The target is a bacterial phage integrase SAM-like domain-containing protein.

Target sequence: MRVPFSAPEGGSILAAYDRLIQENRTPTCFAVKQLLGSASSSRMVLAEFGKYCEKRQQEVGTRITQLTANKYHRLLRYMTEYIRDIYHKEDLPLETIDYAYVDGLNTYMQTAYNCHNNGAVNLLCCLKNFILYAIRNEWIEKIVIFVM

Starting binder: SLPLILSLSLAAQALYKIFLLYRQMKANGETKDVDPDADDEAGGDFYNDEGFARMFEGSEDAETIAELVAELA

All structures and outcomes here are computed rather than measured, with each effect inferred by comparing predicted interfaces.

## Trial 1

Q: Binder Met25 rests against target Asn118 and Val121, while binder Thr64 has no steady contact. Do Met25 to Leu and Thr64 to Val push predicted affinity up or down?

A: Up, by a lot, and this becomes the baseline. Leu25 keeps both contacts and adds target Asn117; Val64 makes none. The binder shifts, bringing its Ile5 and Gln13 onto target Tyr99. Branched leucine may fit more snugly than flexible methionine, though neither substitution is tested alone.

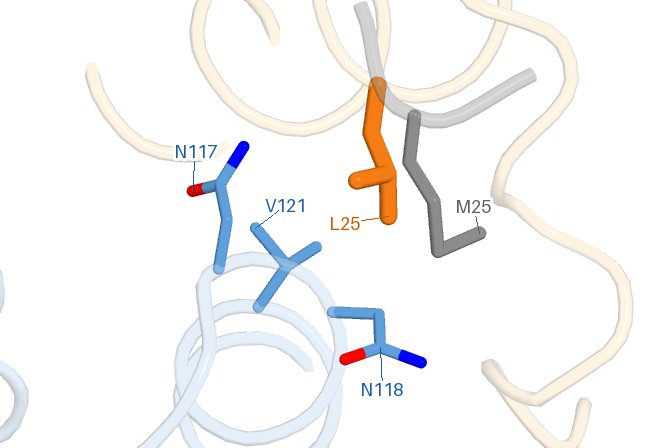
Met25 to Leu beside target Asn117, Asn118 and Val121, with the old side chain gray, the new orange and target residues blue. Here and below, any dashes link polar atoms that lie close in one sampled model; the description keeps to bonds found in a majority of the models.

## Trial 2

Q: Binder Glu41 touches target Tyr52, Asn129 and Leu132 and forms a salt bridge with Arg136. Binder Phe46 lies against target Lys128; binder Gly43 has no steady partner. Is predicted binding preserved, improved or reduced following Glu41 to Asp, Gly43 to Ala and Phe46 to Lys?

A: Greatly reduced. The binder moves, Asp41 only grazes target Arg56 and Lys128, and Ala43 and Lys46 make no lasting contact. Aspartate may be too short for the bridge, and Lys46 may be repelled by target Lys128.

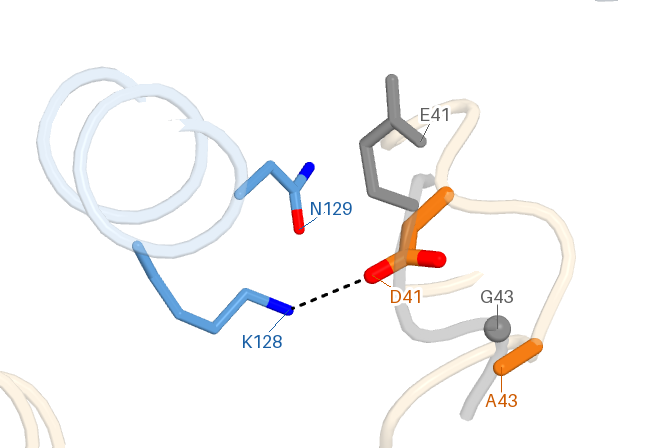
Glu41 to Asp and Gly43 to Ala near target Lys128 and Asn129, with the old binder overlaid on the new pose.

## Trial 3

Q: Binder Leu15 sits against target Lys128, Ile131 and Leu132. Binder Asp39 pairs with target Arg56, near Glu59 and Arg63; binder Asp61 has no steady contact. With Leu15 to Val, Asp39 to Glu and Asp61 to Ala, is the target predicted to be bound less or more avidly?

A: Less avidly. Glu39 switches its salt bridge to target Arg63 and Ala61 meets target Ile143, but Val15 retains only target Ile131. Valine probably underfills this hydrophobic patch.

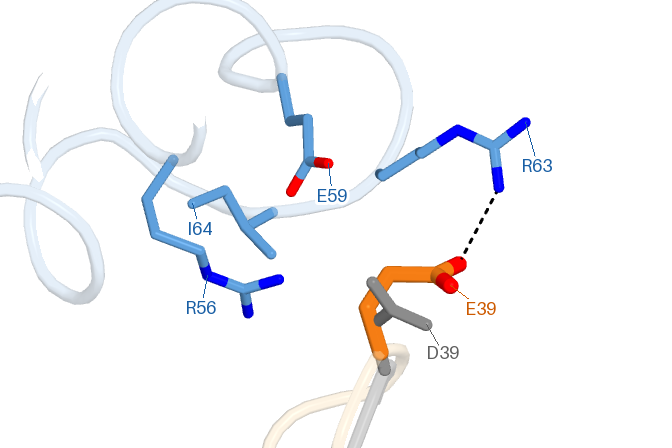
Asp39 to Glu among target Arg56, Glu59, Arg63 and Ile64.

## Trial 4

Q: Binder Ala14 touches target Ile97 and Asp98, and binder Leu15 touches target Lys128, Ile131 and Leu132. Is the effect of Ala14 to Pro and Leu15 to Ile on predicted affinity positive, negative or null?

A: Strongly negative. Pro14 adds target Ile131, Ile15 loses target Lys128, and the binder shifts. Proline lacks a backbone hydrogen-bond donor and may distort the binder's second helix.

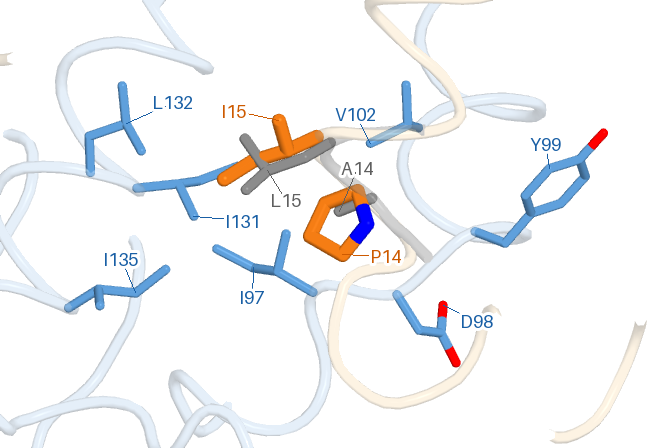
Ala14 to Pro and Leu15 to Ile near target Ile97, Asp98, Ile131 and Leu132.

## Trial 5

Q: Binder Leu10 touches target Phe30, Glu95 and Asp98. In a loop, binder Val34 meets target Val121 and Asn122, while binder Pro36 has no steady partner. Where is a variant with Leu10 to Pro, Val34 to Ile and Pro36 to Val predicted to land relative to the baseline?

A: Above it, and all three substitutions carry forward. Pro10 keeps only target Asp98, Ile34 keeps the same partners, and Val36 has none. Binder Met55 and Phe56 gain contacts along target Ile143 to Ile145. Proline suits the start of a helix, where it now sits, but the credit cannot be divided.

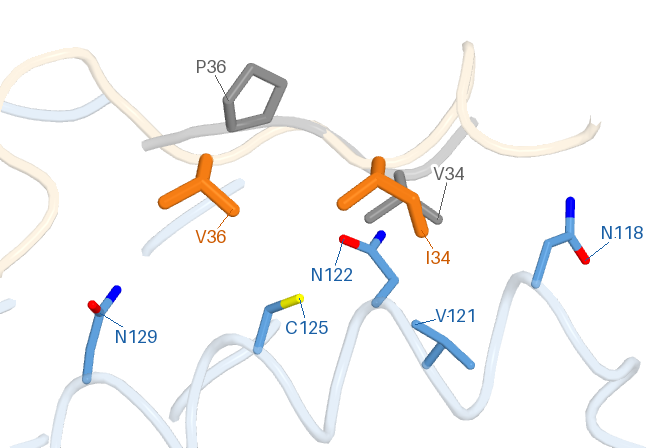
Val34 to Ile and Pro36 to Val near target Val121 and Asn122.

## Trial 6

Q: Binder Ala12 grazes target Ile143, and binder Gln13 touches target Asp98 and hydrogen-bonds to the Tyr99 backbone. Binder Leu15 covers target Lys128, Ile131 and Leu132. Do Ala12 to Gly, Gln13 to Gly and Leu15 to Phe give a stronger or weaker predicted binder?

A: Much weaker. Both glycines merely brush the target, and Phe15 trades target Ile131 for Ile143. The hydrogen bond is gone, and adjacent glycines probably loosen the helix.

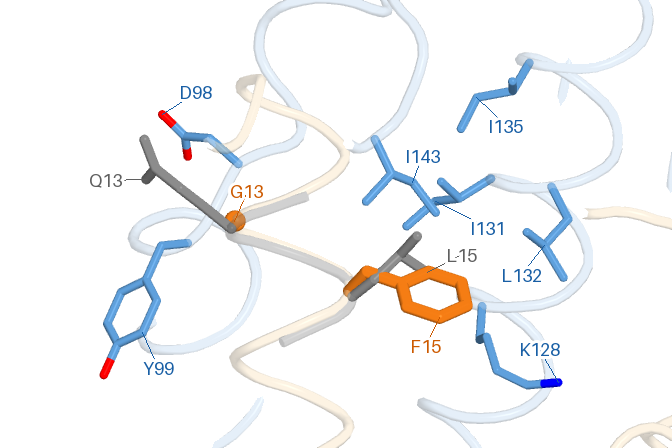
Leu15 to Phe and Gln13 to Gly near target Asp98, Tyr99, Lys128 and Leu132.

## Trial 7

Q: Binder Leu15 occupies the target's Ile131 patch, while binder Lys17 and Glu41 form salt bridges with target Asp103 and Arg136 respectively. Which way do Leu15 to Trp, Lys17 to Tyr and Glu41 to His push modelled affinity?

A: Down. Hydrogen bonds replace both salt bridges. Trp15 extends to target Ile143 and Val144, but binder Ile18, Leu21 and Tyr22 each lose a contact. Tryptophan's bulk may displace the helix, and the lost charge pairs may cost too.

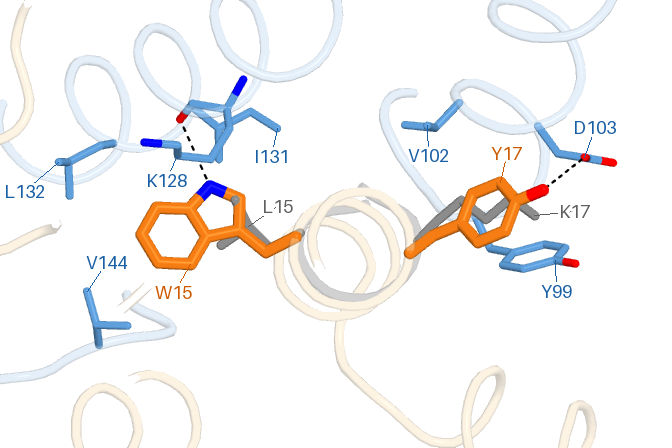
Leu15 to Trp and Lys17 to Tyr near target Asp103, Lys128, Ile131 and Val144.

## Trial 8

Q: Binder Gln13 contacts target Asp98 and Tyr99, and binder Phe46 leans on target Lys128. Do Gln13 to Asn and Phe46 to Trp preserve, improve or reduce predicted binding?

A: They reduce it. Asn13 keeps the hydrogen bond to target Tyr99 but misses Asp98. Trp46 stays on target Lys128, while binder Asp39 loses target Arg63. Asparagine may be too short, or tryptophan may disturb the loop.

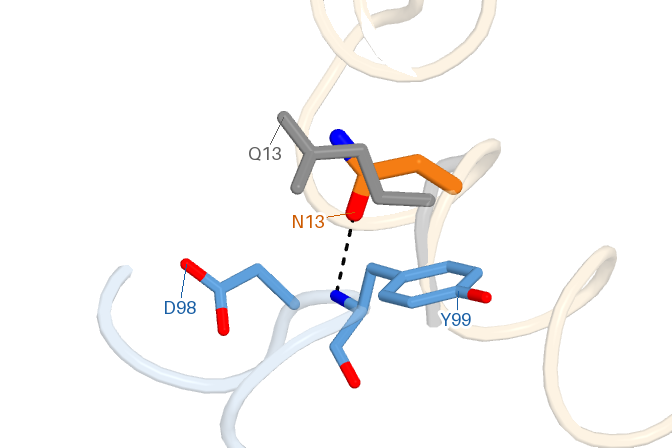
Gln13 to Asn beside target Asp98 and Tyr99.

## Trial 9

Q: Binder Pro10 touches target Asp98, binder Ala14 touches target Ile97 and Asp98, and binder Lys17 pairs with target Asp103. Is a variant with Pro10 to Ser, Ala14 to Lys and Lys17 to Leu expected to bind less or more avidly than the baseline?

A: Far less avidly. The binder repositions, with Ser10 at target Glu141, Lys14 among target Ile97, Ile131 and Ile140, and Leu17 on target Asp98 and Tyr99. Placing a charge among isoleucines while losing a salt bridge is a plausible cause.

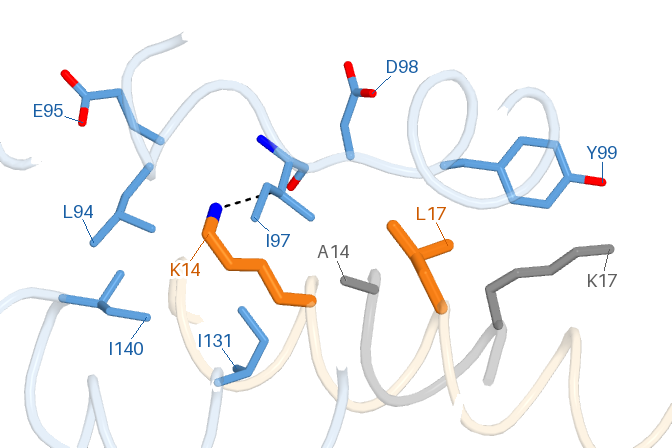
Ala14 to Lys and Lys17 to Leu near target Ile97, Asp98, Tyr99 and Ile131.

## Trial 10

Q: Binder Leu20 only skims target Tyr99, as binder Asp33 does target Asn118 and Asn122. Is the computed effect of Leu20 to Pro and Asp33 to Ala on affinity positive, negative or null?

A: Negative, and large. Ala33 engages both target asparagines, while Pro20 has no steady contact. Binder Ile18, Leu21 and Tyr22 lose target Leu127, Asn106 and Val121 respectively, suggesting that proline bends the helix carrying them.

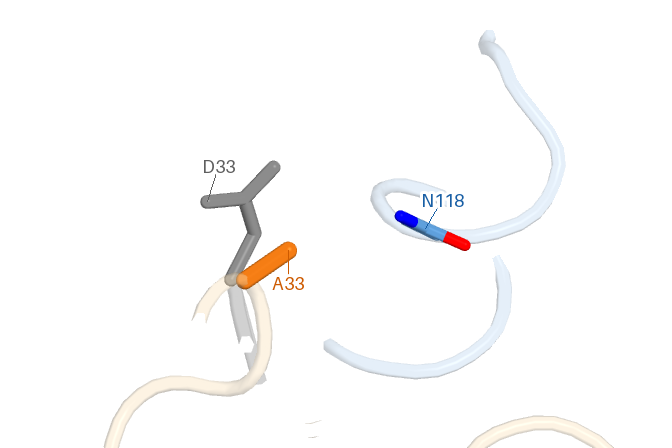
Asp33 to Ala beside target Asn118.

## Trial 11

Q: Binder Leu15 meets target Lys128, Ile131 and Leu132, binder Leu20 skims target Tyr99, and binder Tyr22 rests on target Val121. Where do Leu15 to Ile, Leu20 to Phe and Tyr22 to Phe place predicted binding relative to the baseline?

A: On par, so the baseline stays. Ile15 and Phe22 keep the old contacts, and Phe20 makes none. The tyrosine hydroxyl looks dispensable. Isoleucine's tolerance here points to Pro14 as the likelier problem in trial 4.

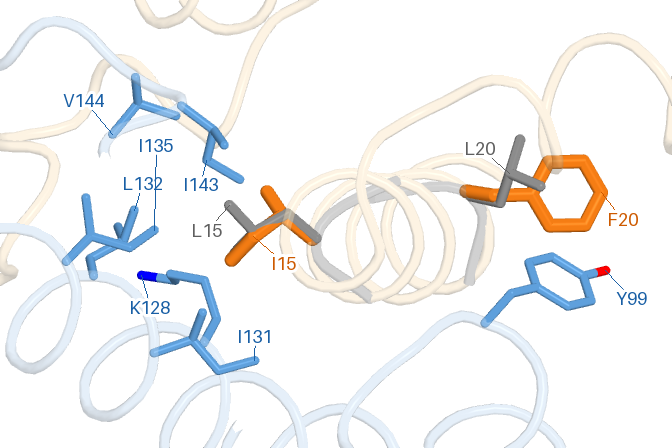
Leu15 to Ile and Leu20 to Phe near target Tyr99, Lys128, Ile131 and Leu132.

## Trial 12

Q: Binder Ala14 touches target Ile97 and Asp98. Binder Ile18 nestles among target Val102, Leu124, Leu127 and Lys128, and binder Glu41 pairs with target Arg136. Do Ala14 to Leu, Ile18 to Asp and Glu41 to Tyr make the predicted binder stronger or weaker?

A: Much weaker. No reliable binding arrangement emerges, so new contacts cannot be read. Aspartate in a hydrophobic pocket is a likely cause, as is removing the charge at binder position 41.

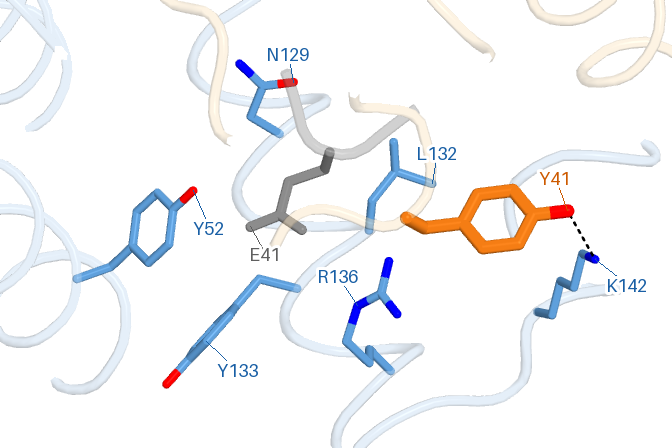
Glu41 to Tyr near target Asn129, Leu132, Tyr133 and Arg136.

## Trial 13

Q: Binder Ile5 touches target Tyr99, binder Ala14 touches target Ile97 and Asp98, and binder Tyr47 hydrogen-bonds to target Lys128. Do Ile5 to Thr, Ala14 to Tyr and Tyr47 to Trp move predicted affinity up or down?

A: Sharply down. Thr5 keeps its partner, and Trp47 lies against target Cys125 and Lys128 without the hydrogen bond. Tyr14 adds target Val102, Leu127 and Ile131, but binder Leu15 and Ile18 each lose a contact. The ring may crowd them out.

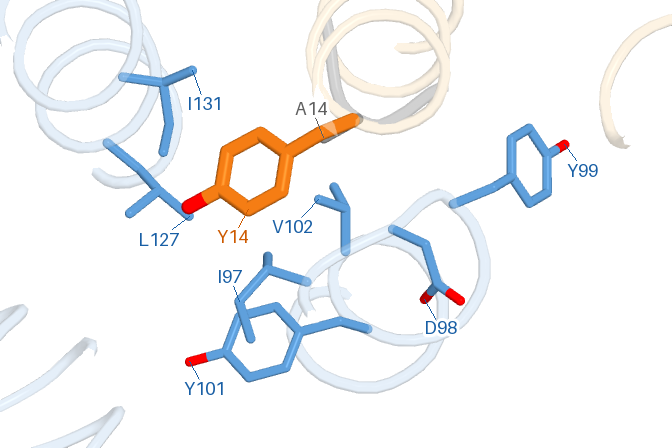
Ala14 to Tyr among target Ile97, Val102, Leu127 and Ile131.

## Trial 14

Q: Binder Ile18 fills the pocket by target Val102 and Leu127. Binder Asp35 has a backbone hydrogen bond to target Lys71, and binder Phe56 covers target Ile143 and Val144. Is modelled binding preserved, improved or reduced after Ile18 to Glu, Asp35 to Glu and Phe56 to Leu?

A: Heavily reduced. Glu35 gains a salt bridge with target Lys71, but Glu18 loses target Leu127 and Leu56 loses target Val144. As in trial 12, burying an acid at binder position 18 is probably costly.

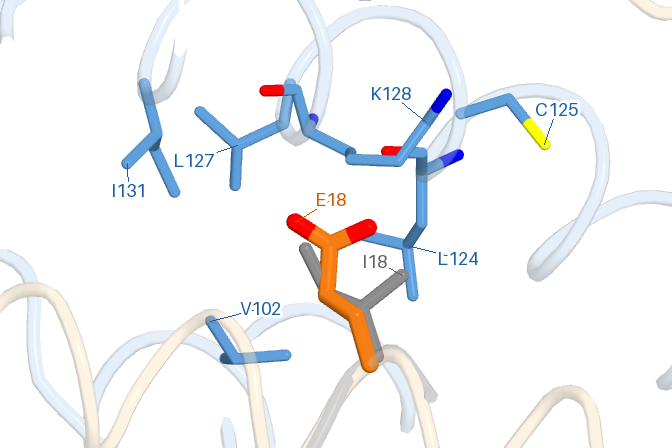
Ile18 to Glu among target Val102, Leu124, Leu127 and Lys128.

## Trial 15

Q: Binder Ala14 sits on target Ile97 and Asp98, and binder Tyr16 brushes target Tyr99. With Ala14 to Leu and Tyr16 to Phe, is binding predicted to be less or more avid?

A: About equally avid, leaving the baseline unchanged. Leu14 adds target Val102 and Ile131, while Phe16 has no steady contact. Leucine apparently fits, which shifts suspicion in trial 12 onto the other substitutions.

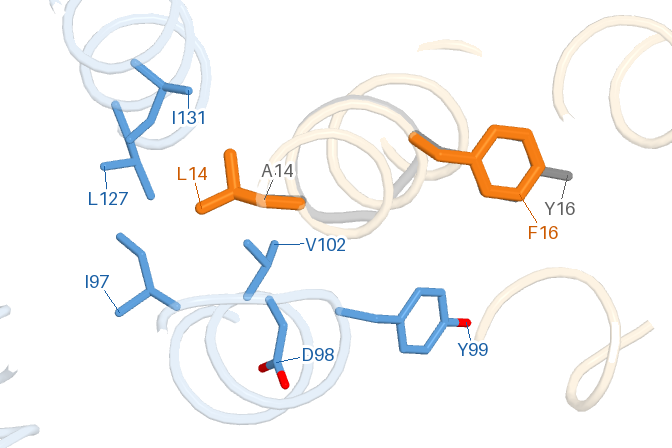
Ala14 to Leu and Tyr16 to Phe near target Ile97, Tyr99, Val102 and Ile131.

## Trial 16

Q: Binder Ser9 and Glu57 graze target Ile143 and Ile145 respectively, and binder Asp35 bonds through its backbone to target Lys71. Is the predicted effect of Ser9 to Glu, Asp35 to Lys and Glu57 to Leu positive, negative or null?

A: Essentially null, so the baseline stands. Glu9 brushes target Lys142, and Lys35 and Leu57 have no steady partners. These loop positions seem peripheral.

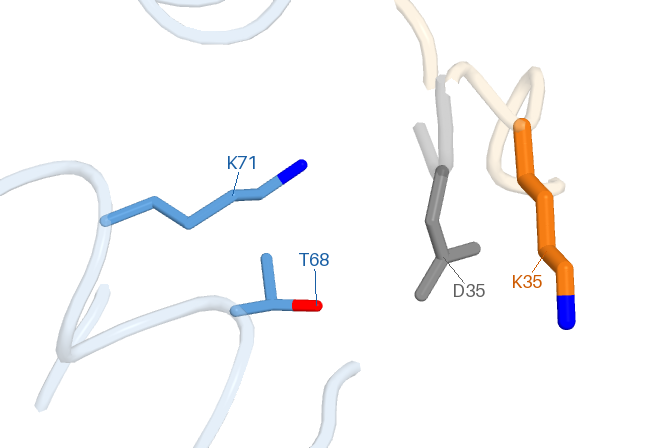
Asp35 to Lys near target Thr68 and Lys71.

## What the predictions favor

The best design comes from trial 5 and is predicted to bind far better than the start. It carries Leu10 to Pro, Met25 to Leu, Val34 to Ile, Pro36 to Val and Thr64 to Val.

Final binder: SLPLILSLSPAAQALYKIFLLYRQLKANGETKDIDVDADDEAGGDFYNDEGFARMFEGSEDAEVIAELVAELA

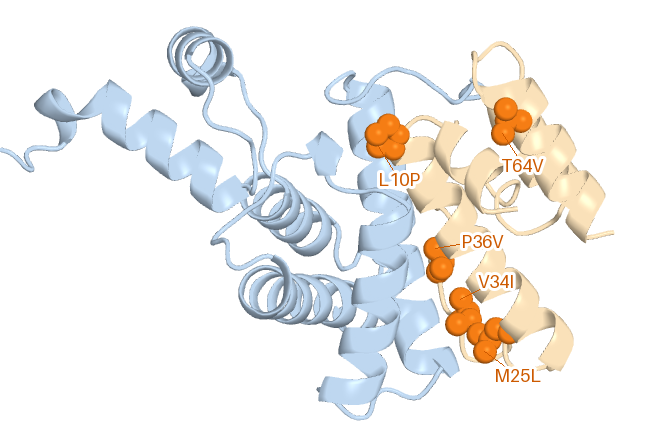
The final complex, with the target pale blue, the binder pale orange and the changed side chains as orange spheres.

Since substitutions came in groups, advice on single positions is inferred. The predictions favor an unbroken second helix with aliphatic side chains facing the target: alanine or leucine at binder position 14, leucine or isoleucine at 15, isoleucine at 18 and leucine at 25. These cover target Ile97, Val102, Val121, Leu124, Leu127, Ile131 and Leu132.

Around that core, they favor binder Gln13 against target Tyr99, and salt bridges from binder Lys17 to target Asp103 and binder Glu41 to target Arg136. The best design also keeps binder Phe46 and Tyr47 at target Lys128, and binder Phe56 on target Ile143 and Val144.

In the binder, the predictions argue against proline or paired glycines beyond the start of that helix, charges at 14 or 18, aromatic rings at 14 or 15, and shorter side chains at 13, 15 or 41.